# Side-chain replacements in a minibinder against the antitoxin RelB

The target is the addiction module antitoxin RelB from the Microgenomates group.

Target sequence: MATKILFHREVEKDLKKLPKNIRERFFKRVKSIGQNPLSGIPLKGEFEGSRKVRLGDYRIVYQFSAKKKLALVYRIESRQGVYKK

Starting binder: EETAEEFVELLVEMLNEGIVEGEARLTFALFIIVMGFDLKELERALKKGLKKLKDKDAKFFVKELLRFVREMRKASEEEYPKLVEEFRRRVRSR

Predicted complex (target, then binder):
């Protein structure tokens, strides 16, 4: 049974700020999170239990509960240390 | 490649897999506004996608998206917040 996805209310604002070509890739990545939520890289520190997946020069940040089979997508942000090429 | 058709195909897949259901559906009116698709293409894609759904709740949701898109085509952008709230009310009431 696939993991259910929820979206924090700020996500559409984050999505609006992205370049068009990156926005278009968002939903394919969301589907991938629902299919395999453990594929995201765990974050350390203040948001324990959170994971991130790459979206070009950005990342999608979500919190996964295996118990609830639920992933809350709560942020899309620039990747730190990404260089322009 | 960032077509309305691709978006709707992904949405149908996520609905059929149970990835998008319940409250997550309420956000999709805002996503449609943010994505900026050609509304004629989106309407056509939603009609095609509707035929690929098996679940009654998923069909209802996509029918409401289709209604929302048709309303957007007739409205100015100033009216979109009202249309979003009407969409959310109709989807939530099921």
């Amino acid at each position: 049974m696939a993991t259910k996805i929820l979206f924090h209310r700020e996500v559409e604002k984050d999505l609006k700020k992205l370049p068009k070509n990156i926005r278009e890739r968002f939903f394919k990545r969301v589907k991938s999170i629902g299919q395999n939520p453990l594929s995201g890289i765990p974050l350390k520190g203040e948001f324990e239990g959170s994971r991130k997946v790459r979206l070009g020069d950005y990342r999608i940040v979500y919190q996964f509960s295996a118990k609830k089979k639920l992933a809350l997508v709560y942020r899309i942000e620039s990747r730190q240390g990404v260089y322009k090429k | 490649e960032e077509t309305a058709e691709e978006f709707v195909e992904l949405l149908v897949e996520m609905l059929n897999e149970g990835i998008v259901e319940g409250e997550a559906r309420l956000t999709f009116a805002l996503f449609i506004i943010v994505m900026g698709f050609d509304l004629k293409e989106l309407e056509r894609a939603l009609k095609k996608g509707l035929k690929k759904l098996k679940d009654k709740d998923a069909k209802f949701f996509v029918k409401e998206l289709l209604r929302f898109v048709r309303e957007m085509r007739k409205a100015s952008e100033e009216e979109y917040p009202k249309l979003v709230e009407e969409f959310r009310r109709r989807v939530r009431s099921r």

Nothing here comes from an experiment: every structure and every change in binding is a model's prediction.

## Trial 1: Leu10Pro + Glu21Asp + Phe31Trp

The starting binder is our first reference. Its Leu10 rests on the target's Phe27 and Lys28, Glu21 forms a salt bridge with target Lys4, and Phe31 sits among target Phe7, Glu12, Leu15 and Phe27. By the model's reckoning, this variant is a much weaker binder than the reference. No reliable complex emerges. Proline in a helix is an obvious suspect, but this trial cannot separate the replacements.

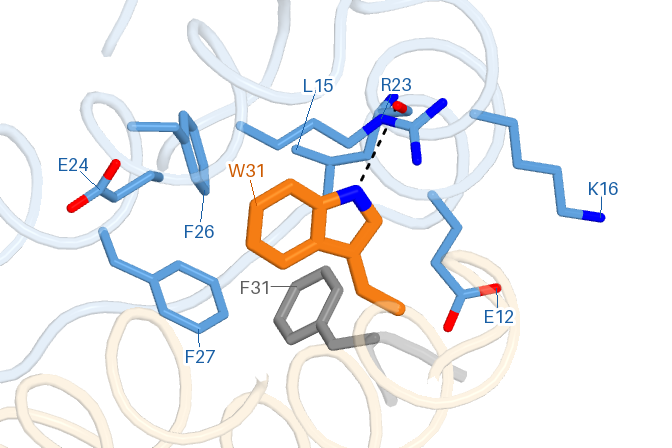
Phe31Trp, with the old side chain gray, the new one orange, and target residues including Leu15 and Phe27 blue. Dashes in these pictures mark polar contacts in a single prediction; the text follows the consensus of the predictions, so the two can differ.

## Trial 2: Glu2Met

Glu2, in the binder's N-terminal loop, lies against target Glu24. Methionine here is predicted to hurt binding badly. It adds a backbone hydrogen bond to target Glu24 and reaches Lys28, but binder Phe28 loses the target's Phe7 and Phe27, and binder Met14 loses target Val30. The lost hydrophobic packing may outweigh the local gain.

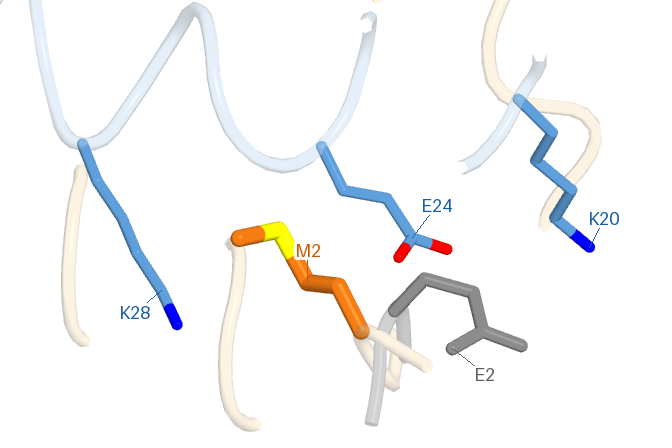
Glu2Met beside target Lys20, Glu24 and Lys28.

## Trial 3: Leu10Phe

Leu10 projects from the binder's first helix onto target Phe27 and Lys28. If the binder takes on Leu10Phe, its engagement is expected to be severely impaired. The model cannot place it convincingly. Both residues are hydrophobic, so the ring's size or shape is the likelier problem.

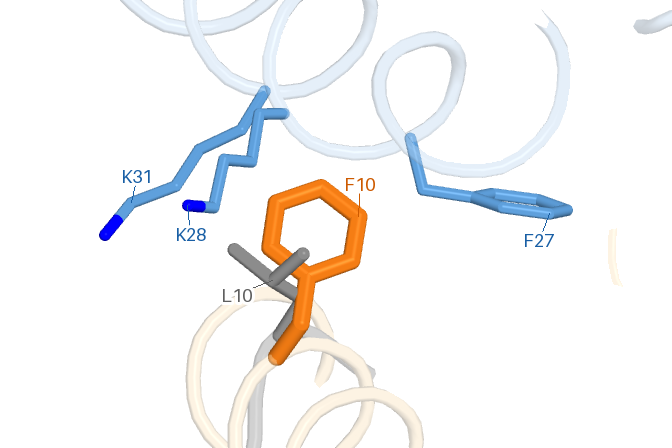
Leu10Phe with target Phe27, Lys28 and Lys31.

## Trial 4: Val34Met

Val34, on the binder's second helix, touches target Glu12, Leu15 and Lys16. When you put methionine there, predicted affinity falls sharply. The bound arrangement becomes uncertain, perhaps because a long, flexible chain fits less well than a compact, branched one.

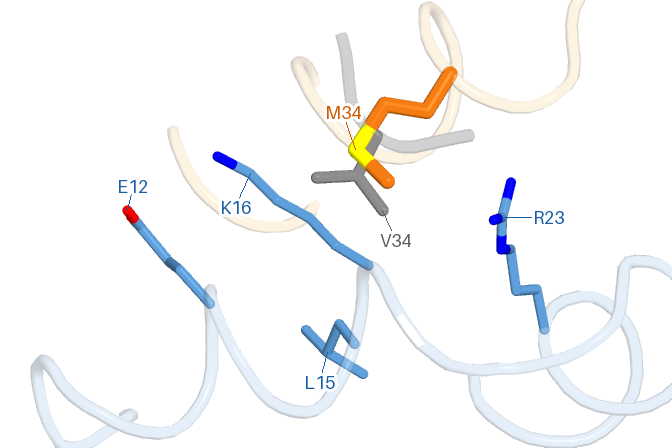
Val34Met among target Glu12, Leu15, Lys16 and Arg23.

## Trial 5: Leu10Pro

This time the binder leucine facing target Phe27 and Lys28 becomes proline with nothing else changed. As a variant of the reference, Leu10Pro is a far weaker binder in the model. No trustworthy pose results. Proline lacks the backbone NH that helical hydrogen bonding needs, so it probably distorts the first helix. This could suffice to explain trial 1, though it doesn't clear the other replacements there.

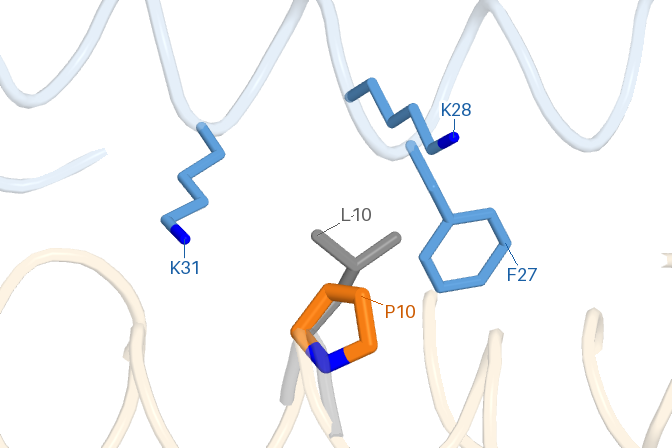
Leu10Pro with target Phe27, Lys28 and Lys31.

## Trial 6: Phe28Met

Phe28, on the binder's second helix, meets the rings of target Phe7 and Phe27. The model reckons the methionine variant a much weaker binder than the reference. It finds no dependable docking, which suggests that hydrophobicity alone cannot substitute for a flat, rigid ring.

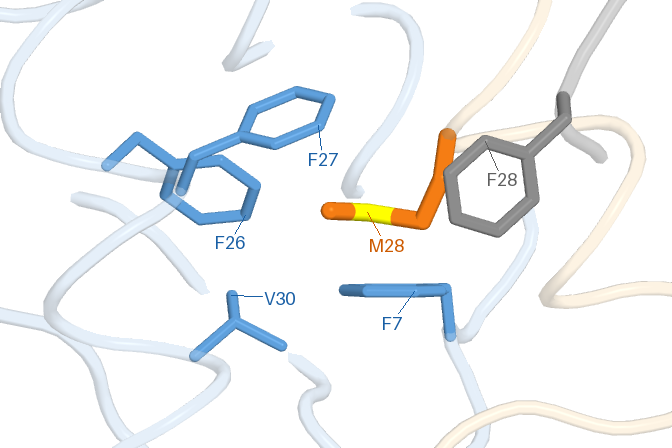
Phe28Met near target Phe7, Phe26, Phe27 and Val30.

## Trial 7: Phe28Trp

Tryptophan offers the same target residues, Phe7 and Phe27, a larger aromatic partner. In the computed evaluation, it hurts binding greatly. Again the placement is unresolved. Taken with methionine, this points to a site that prefers phenylalanine's particular size and shape.

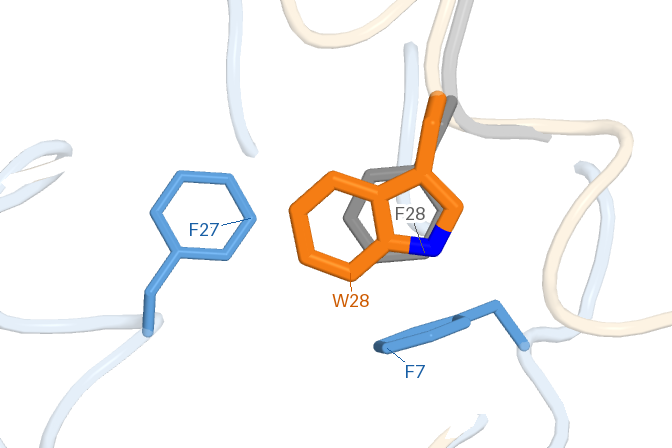
Phe28Trp with target Phe7 and Phe27.

## Trial 8: Phe7Val + Glu17Lys + Leu30Asn

The binder's Phe7 touches target Phe27, its Glu17 hydrogen-bonds to target Gln35, and its Leu30 leans on target Glu12. With these replacements, modelled engagement is heavily impaired. There is no credible complex to inspect. Shrinking a hydrophobic contact or adding positive charge near the target's lysines could each be costly, but neither is isolated.

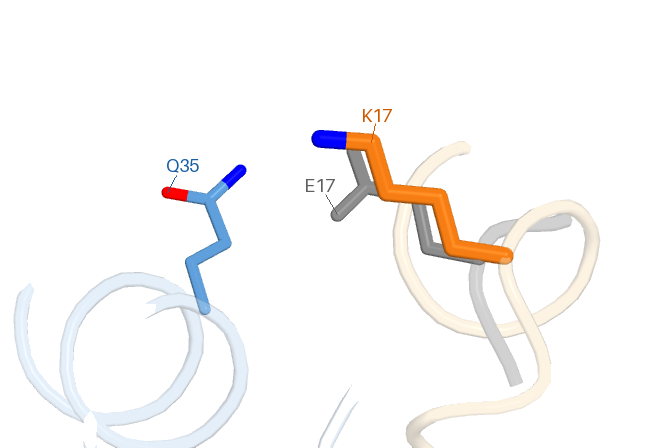
Glu17Lys near target Gln35, with the variant laid onto the reference's pose.

## Trial 9: Glu2Leu + Phe28Tyr + Val34Gln

In the reference, Glu2 contacts target Glu24, Phe28 contacts target Phe7 and Phe27, and Val34 contacts target Glu12, Leu15 and Lys16. Put all three replacements in, and computed affinity drops steeply. The model settles on no clear pose. Burying polar groups at binder positions 28 and 34 is one plausible cost.

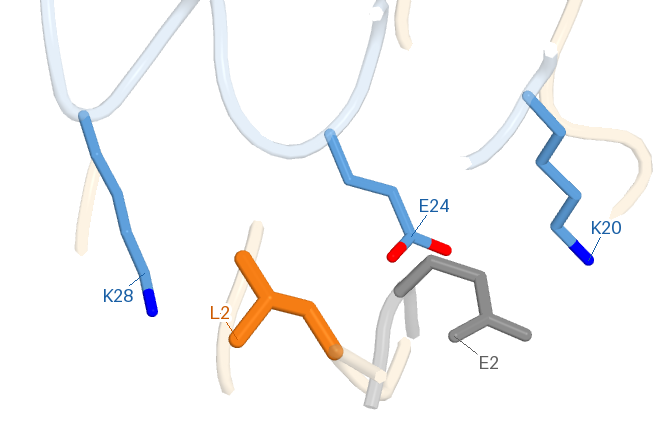
Glu2Leu beside target Lys20, Glu24 and Lys28.

## Trial 10: Leu30Gly

Leu30, in the binder's second helix, presses against target Glu12, and glycine removes that side chain entirely. This variant is predicted to be a stronger binder than the reference. Gly30 only grazes Glu12, while binder Val34 gains a backbone hydrogen bond to target Arg23. Glycine usually costs helix stability, but losing bulk may let this helix seat better. Leu30Gly is carried forward in the new reference.

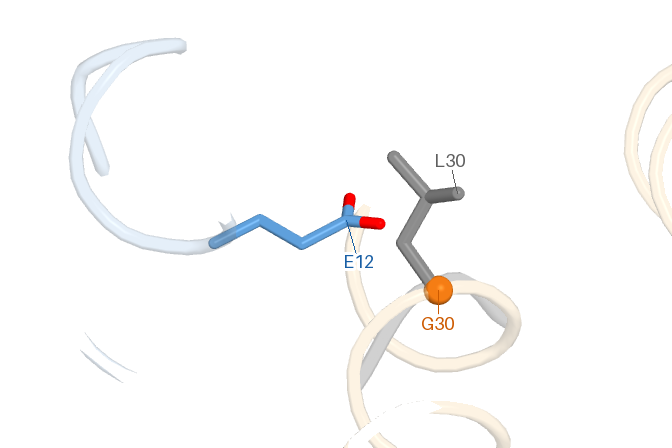
Leu30Gly next to target Glu12.

## Trial 11: Glu21Gln + Gly30Tyr + Phe31Ala

Binder Glu21 now lies against target Lys4, Gly30 skims target Glu12, and Phe31 nestles among target Phe7, Val11, Glu12, Leu15 and Phe27. By the model's estimate, this variant binds far more weakly than the reference. Gln21 keeps Lys4 and Tyr30 leans on Glu12, but Ala31 retains only target Phe27. Emptying that pocket is a likely cost, although renewed bulk at position 30 may contribute.

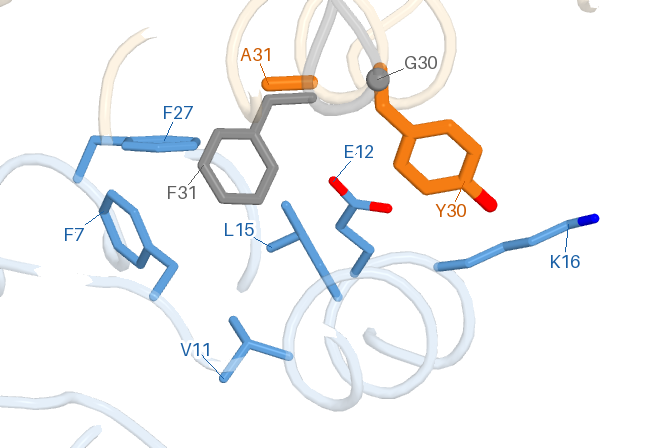
Phe31Ala and Gly30Tyr with target Phe7, Val11, Glu12, Leu15 and Phe27.

## Trial 12: Val34Met alongside Gly30

Binder Val34 still touches target Glu12, Leu15 and Lys16, now with its backbone bond to Arg23. Evaluated in this background, methionine does serious harm to predicted binding. Met34 keeps only Lys16, and binder Phe31 loses target Phe7 and Val11. A poor fit at position 34 seems to disturb the neighbouring pocket too.

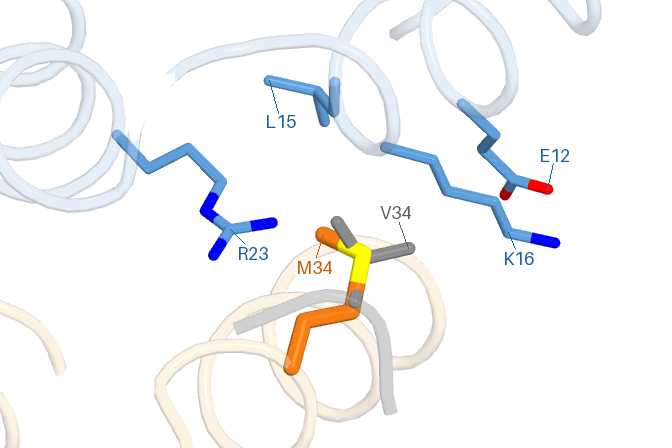
Val34Met with target Glu12, Leu15, Lys16 and Arg23.

## Trial 13: Glu6His + Met14Trp + Phe31Trp

In the binder's first helix, Glu6 has no consistent target partner and Met14 touches target Val30 and Lys31. Binder Phe31 fills the pocket around target Leu15. If the binder takes on these replacements, its engagement is expected to suffer greatly. No convincing complex is found. Two tryptophans may overcrowd the interface, but there are no contacts to confirm it.

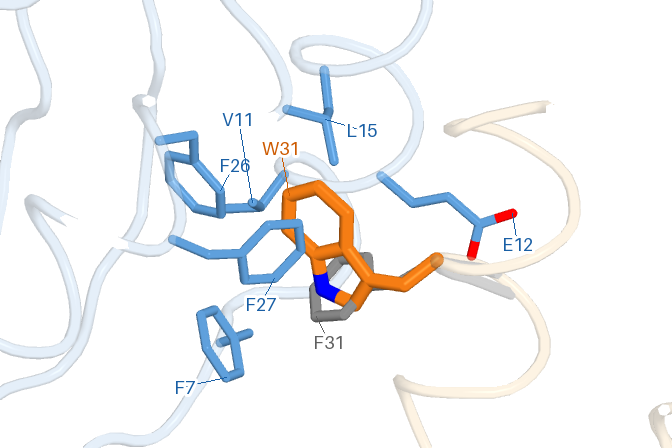
Phe31Trp near target Phe7, Leu15 and Phe27, with the variant laid onto the reference's pose.

## Trial 14: Glu2Met + Thr27Ser + Val34Ile

Binder Glu2 contacts target Glu24, and Thr27 just brushes target Phe7. Binder Val34 touches target Glu12, Leu15 and Lys16 and hydrogen-bonds to Arg23. When you put these replacements into the binder, predicted affinity rises.

Ile34 keeps valine's contacts and also packs against target Arg23. Met2 makes a backbone hydrogen bond to target Glu24 and reaches Lys28, while Ser27 lightly touches target Phe7 and Glu12. Target Lys31 gains packing from binder Leu10 and a salt bridge from binder Glu17.

Isoleucine plausibly suits the site because it adds a carbon while keeping the beta branch that methionine lacks. Still, no single replacement can take the credit, and Glu2Met alone was strongly unfavorable in the starting binder. All three enter the reference.

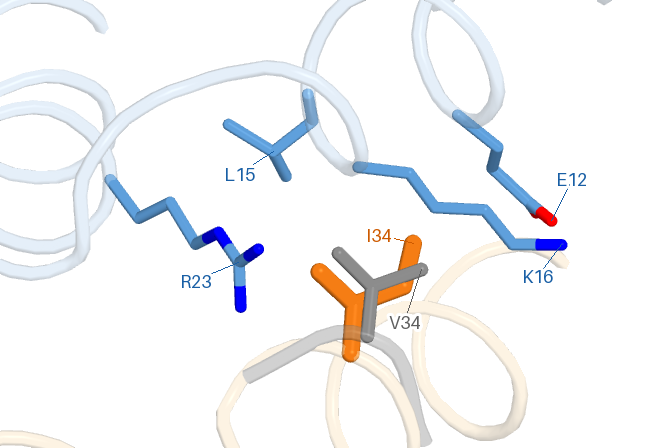
Val34Ile among target Glu12, Leu15, Lys16 and Arg23.

## Trial 15: Glu1Ser + Phe31Leu + Ile34Arg

Binder Glu1 pairs with target Lys20, close to the like-charged Glu24. Binder Phe31 and Ile34 cover the patch around target Glu12 and Leu15. This variant of the reference is computed to be a much weaker binder. Ser1 loses the salt bridge, Leu31 reaches only target Phe7 and Phe27, and Arg34 brings positive charge near target Lys16. Poorer electrostatics and an underfilled pocket could both matter.

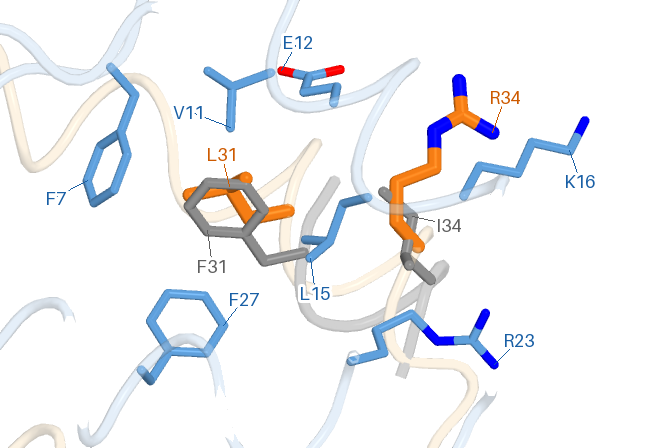
Ile34Arg and Phe31Leu with target Phe7, Leu15, Lys16, Arg23 and Phe27.

## Trial 16: Leu10Tyr + Ile19Tyr + Phe31Leu

Ile19, in the loop between the binder's first two helices, shares a backbone hydrogen bond with target Ile5 and touches Ile5, Lys31 and Gly34. Binder Leu10 and Phe31 both contact target Phe27. The model rates this variant far weaker than the reference. Its pose is too uncertain to read, though the ring at position 10 recalls trial 3.

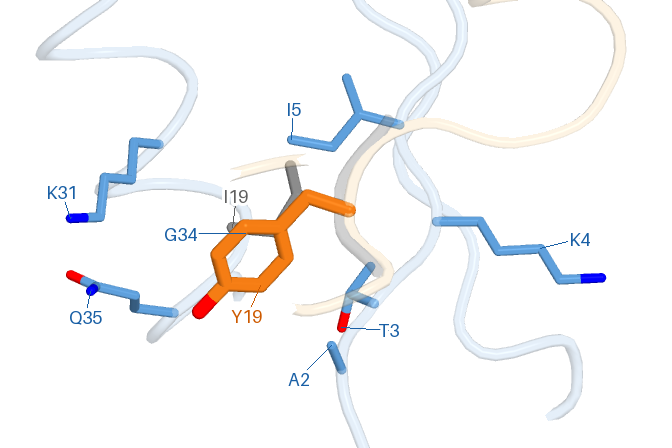
Ile19Tyr near target Lys4, Ile5, Lys31 and Gly34.

## Trial 17: Ala24Leu

Ala24, in the binder's second helix, sits against the target strand at Leu6 and Phe7. Leucine hurts modelled binding substantially. It touches target Ile5 and Phe7 instead, and binder Glu17 loses its salt bridge to target Lys31. The extra bulk probably nudges the binder out of a close fit.

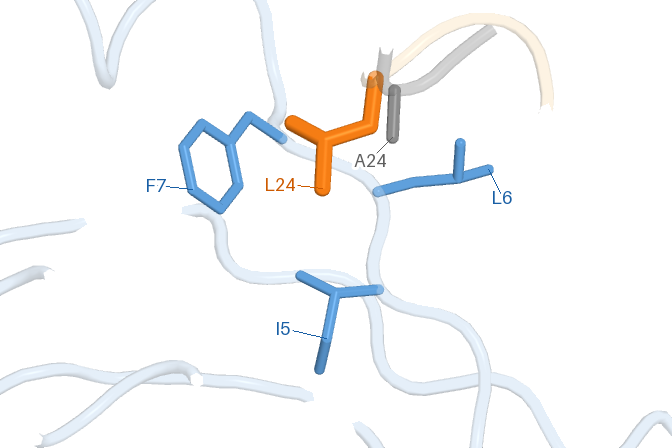
Ala24Leu against target Ile5, Leu6 and Phe7.

## Trial 18: Phe7Tyr

The binder's Phe7, on its first helix, rests on target Phe27. With tyrosine there, engagement is predicted to be roughly preserved. The ring keeps the same partner, and the hydroxyl apparently adds little. The reference stays unchanged.

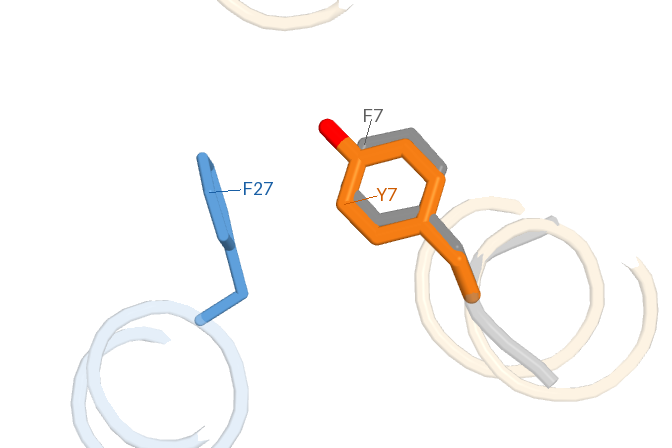
Binder Phe7Tyr beside target Phe27.

## The resulting design and what the target wants

The best design is the trial 14 variant, carrying Glu2Met + Thr27Ser + Leu30Gly + Val34Ile. It is predicted to bind far better than the start, with a confidently modelled interface.

Final binder: EMTAEEFVELLVEMLNEGIVEGEARLSFAGFIIIMGFDLKELERALKKGLKKLKDKDAKFFVKELLRFVREMRKASEEEYPKLVEEFRRRVRSR

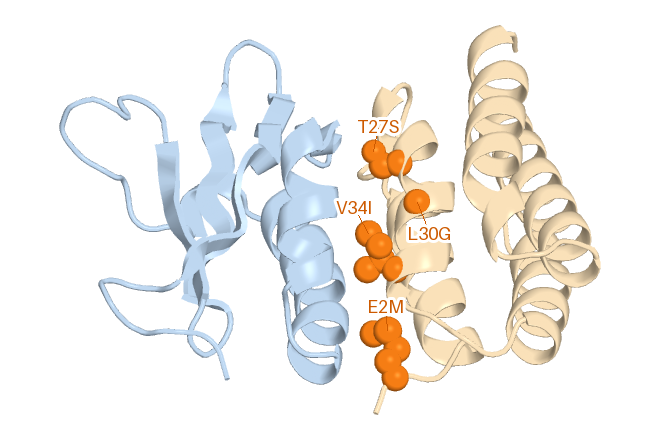
The final complex, with the target pale blue, the binder pale orange, and side chains that differ from the start as orange spheres.

The predictions favor a closely fitted hydrophobic face around target Phe27, built from binder Phe7, Leu10, Phe28, Phe31 and Met35. They prefer leucine at 10 and phenylalanine at 28, and accept tyrosine at 7. Phenylalanine also looks best at 31, although it was only replaced in combinations. On the second helix they favor small residues at 24 and 30, and valine or isoleucine at 34.

Around that core, the favored design keeps binder Ile19's backbone bond to target Ile5 and offers glutamates to the target's lysines: Glu1 to Lys20, Glu13 and Glu17 to Lys31, and Glu21 to Lys4. Met2 and Ser27 are supported only in company with Ile34 and Gly30. The predictions argue against proline at binder position 10, extra bulk at 10, 24 or 28, and methionine at 28 or 34. Less directly, they also disfavor long polar or positive side chains at 34.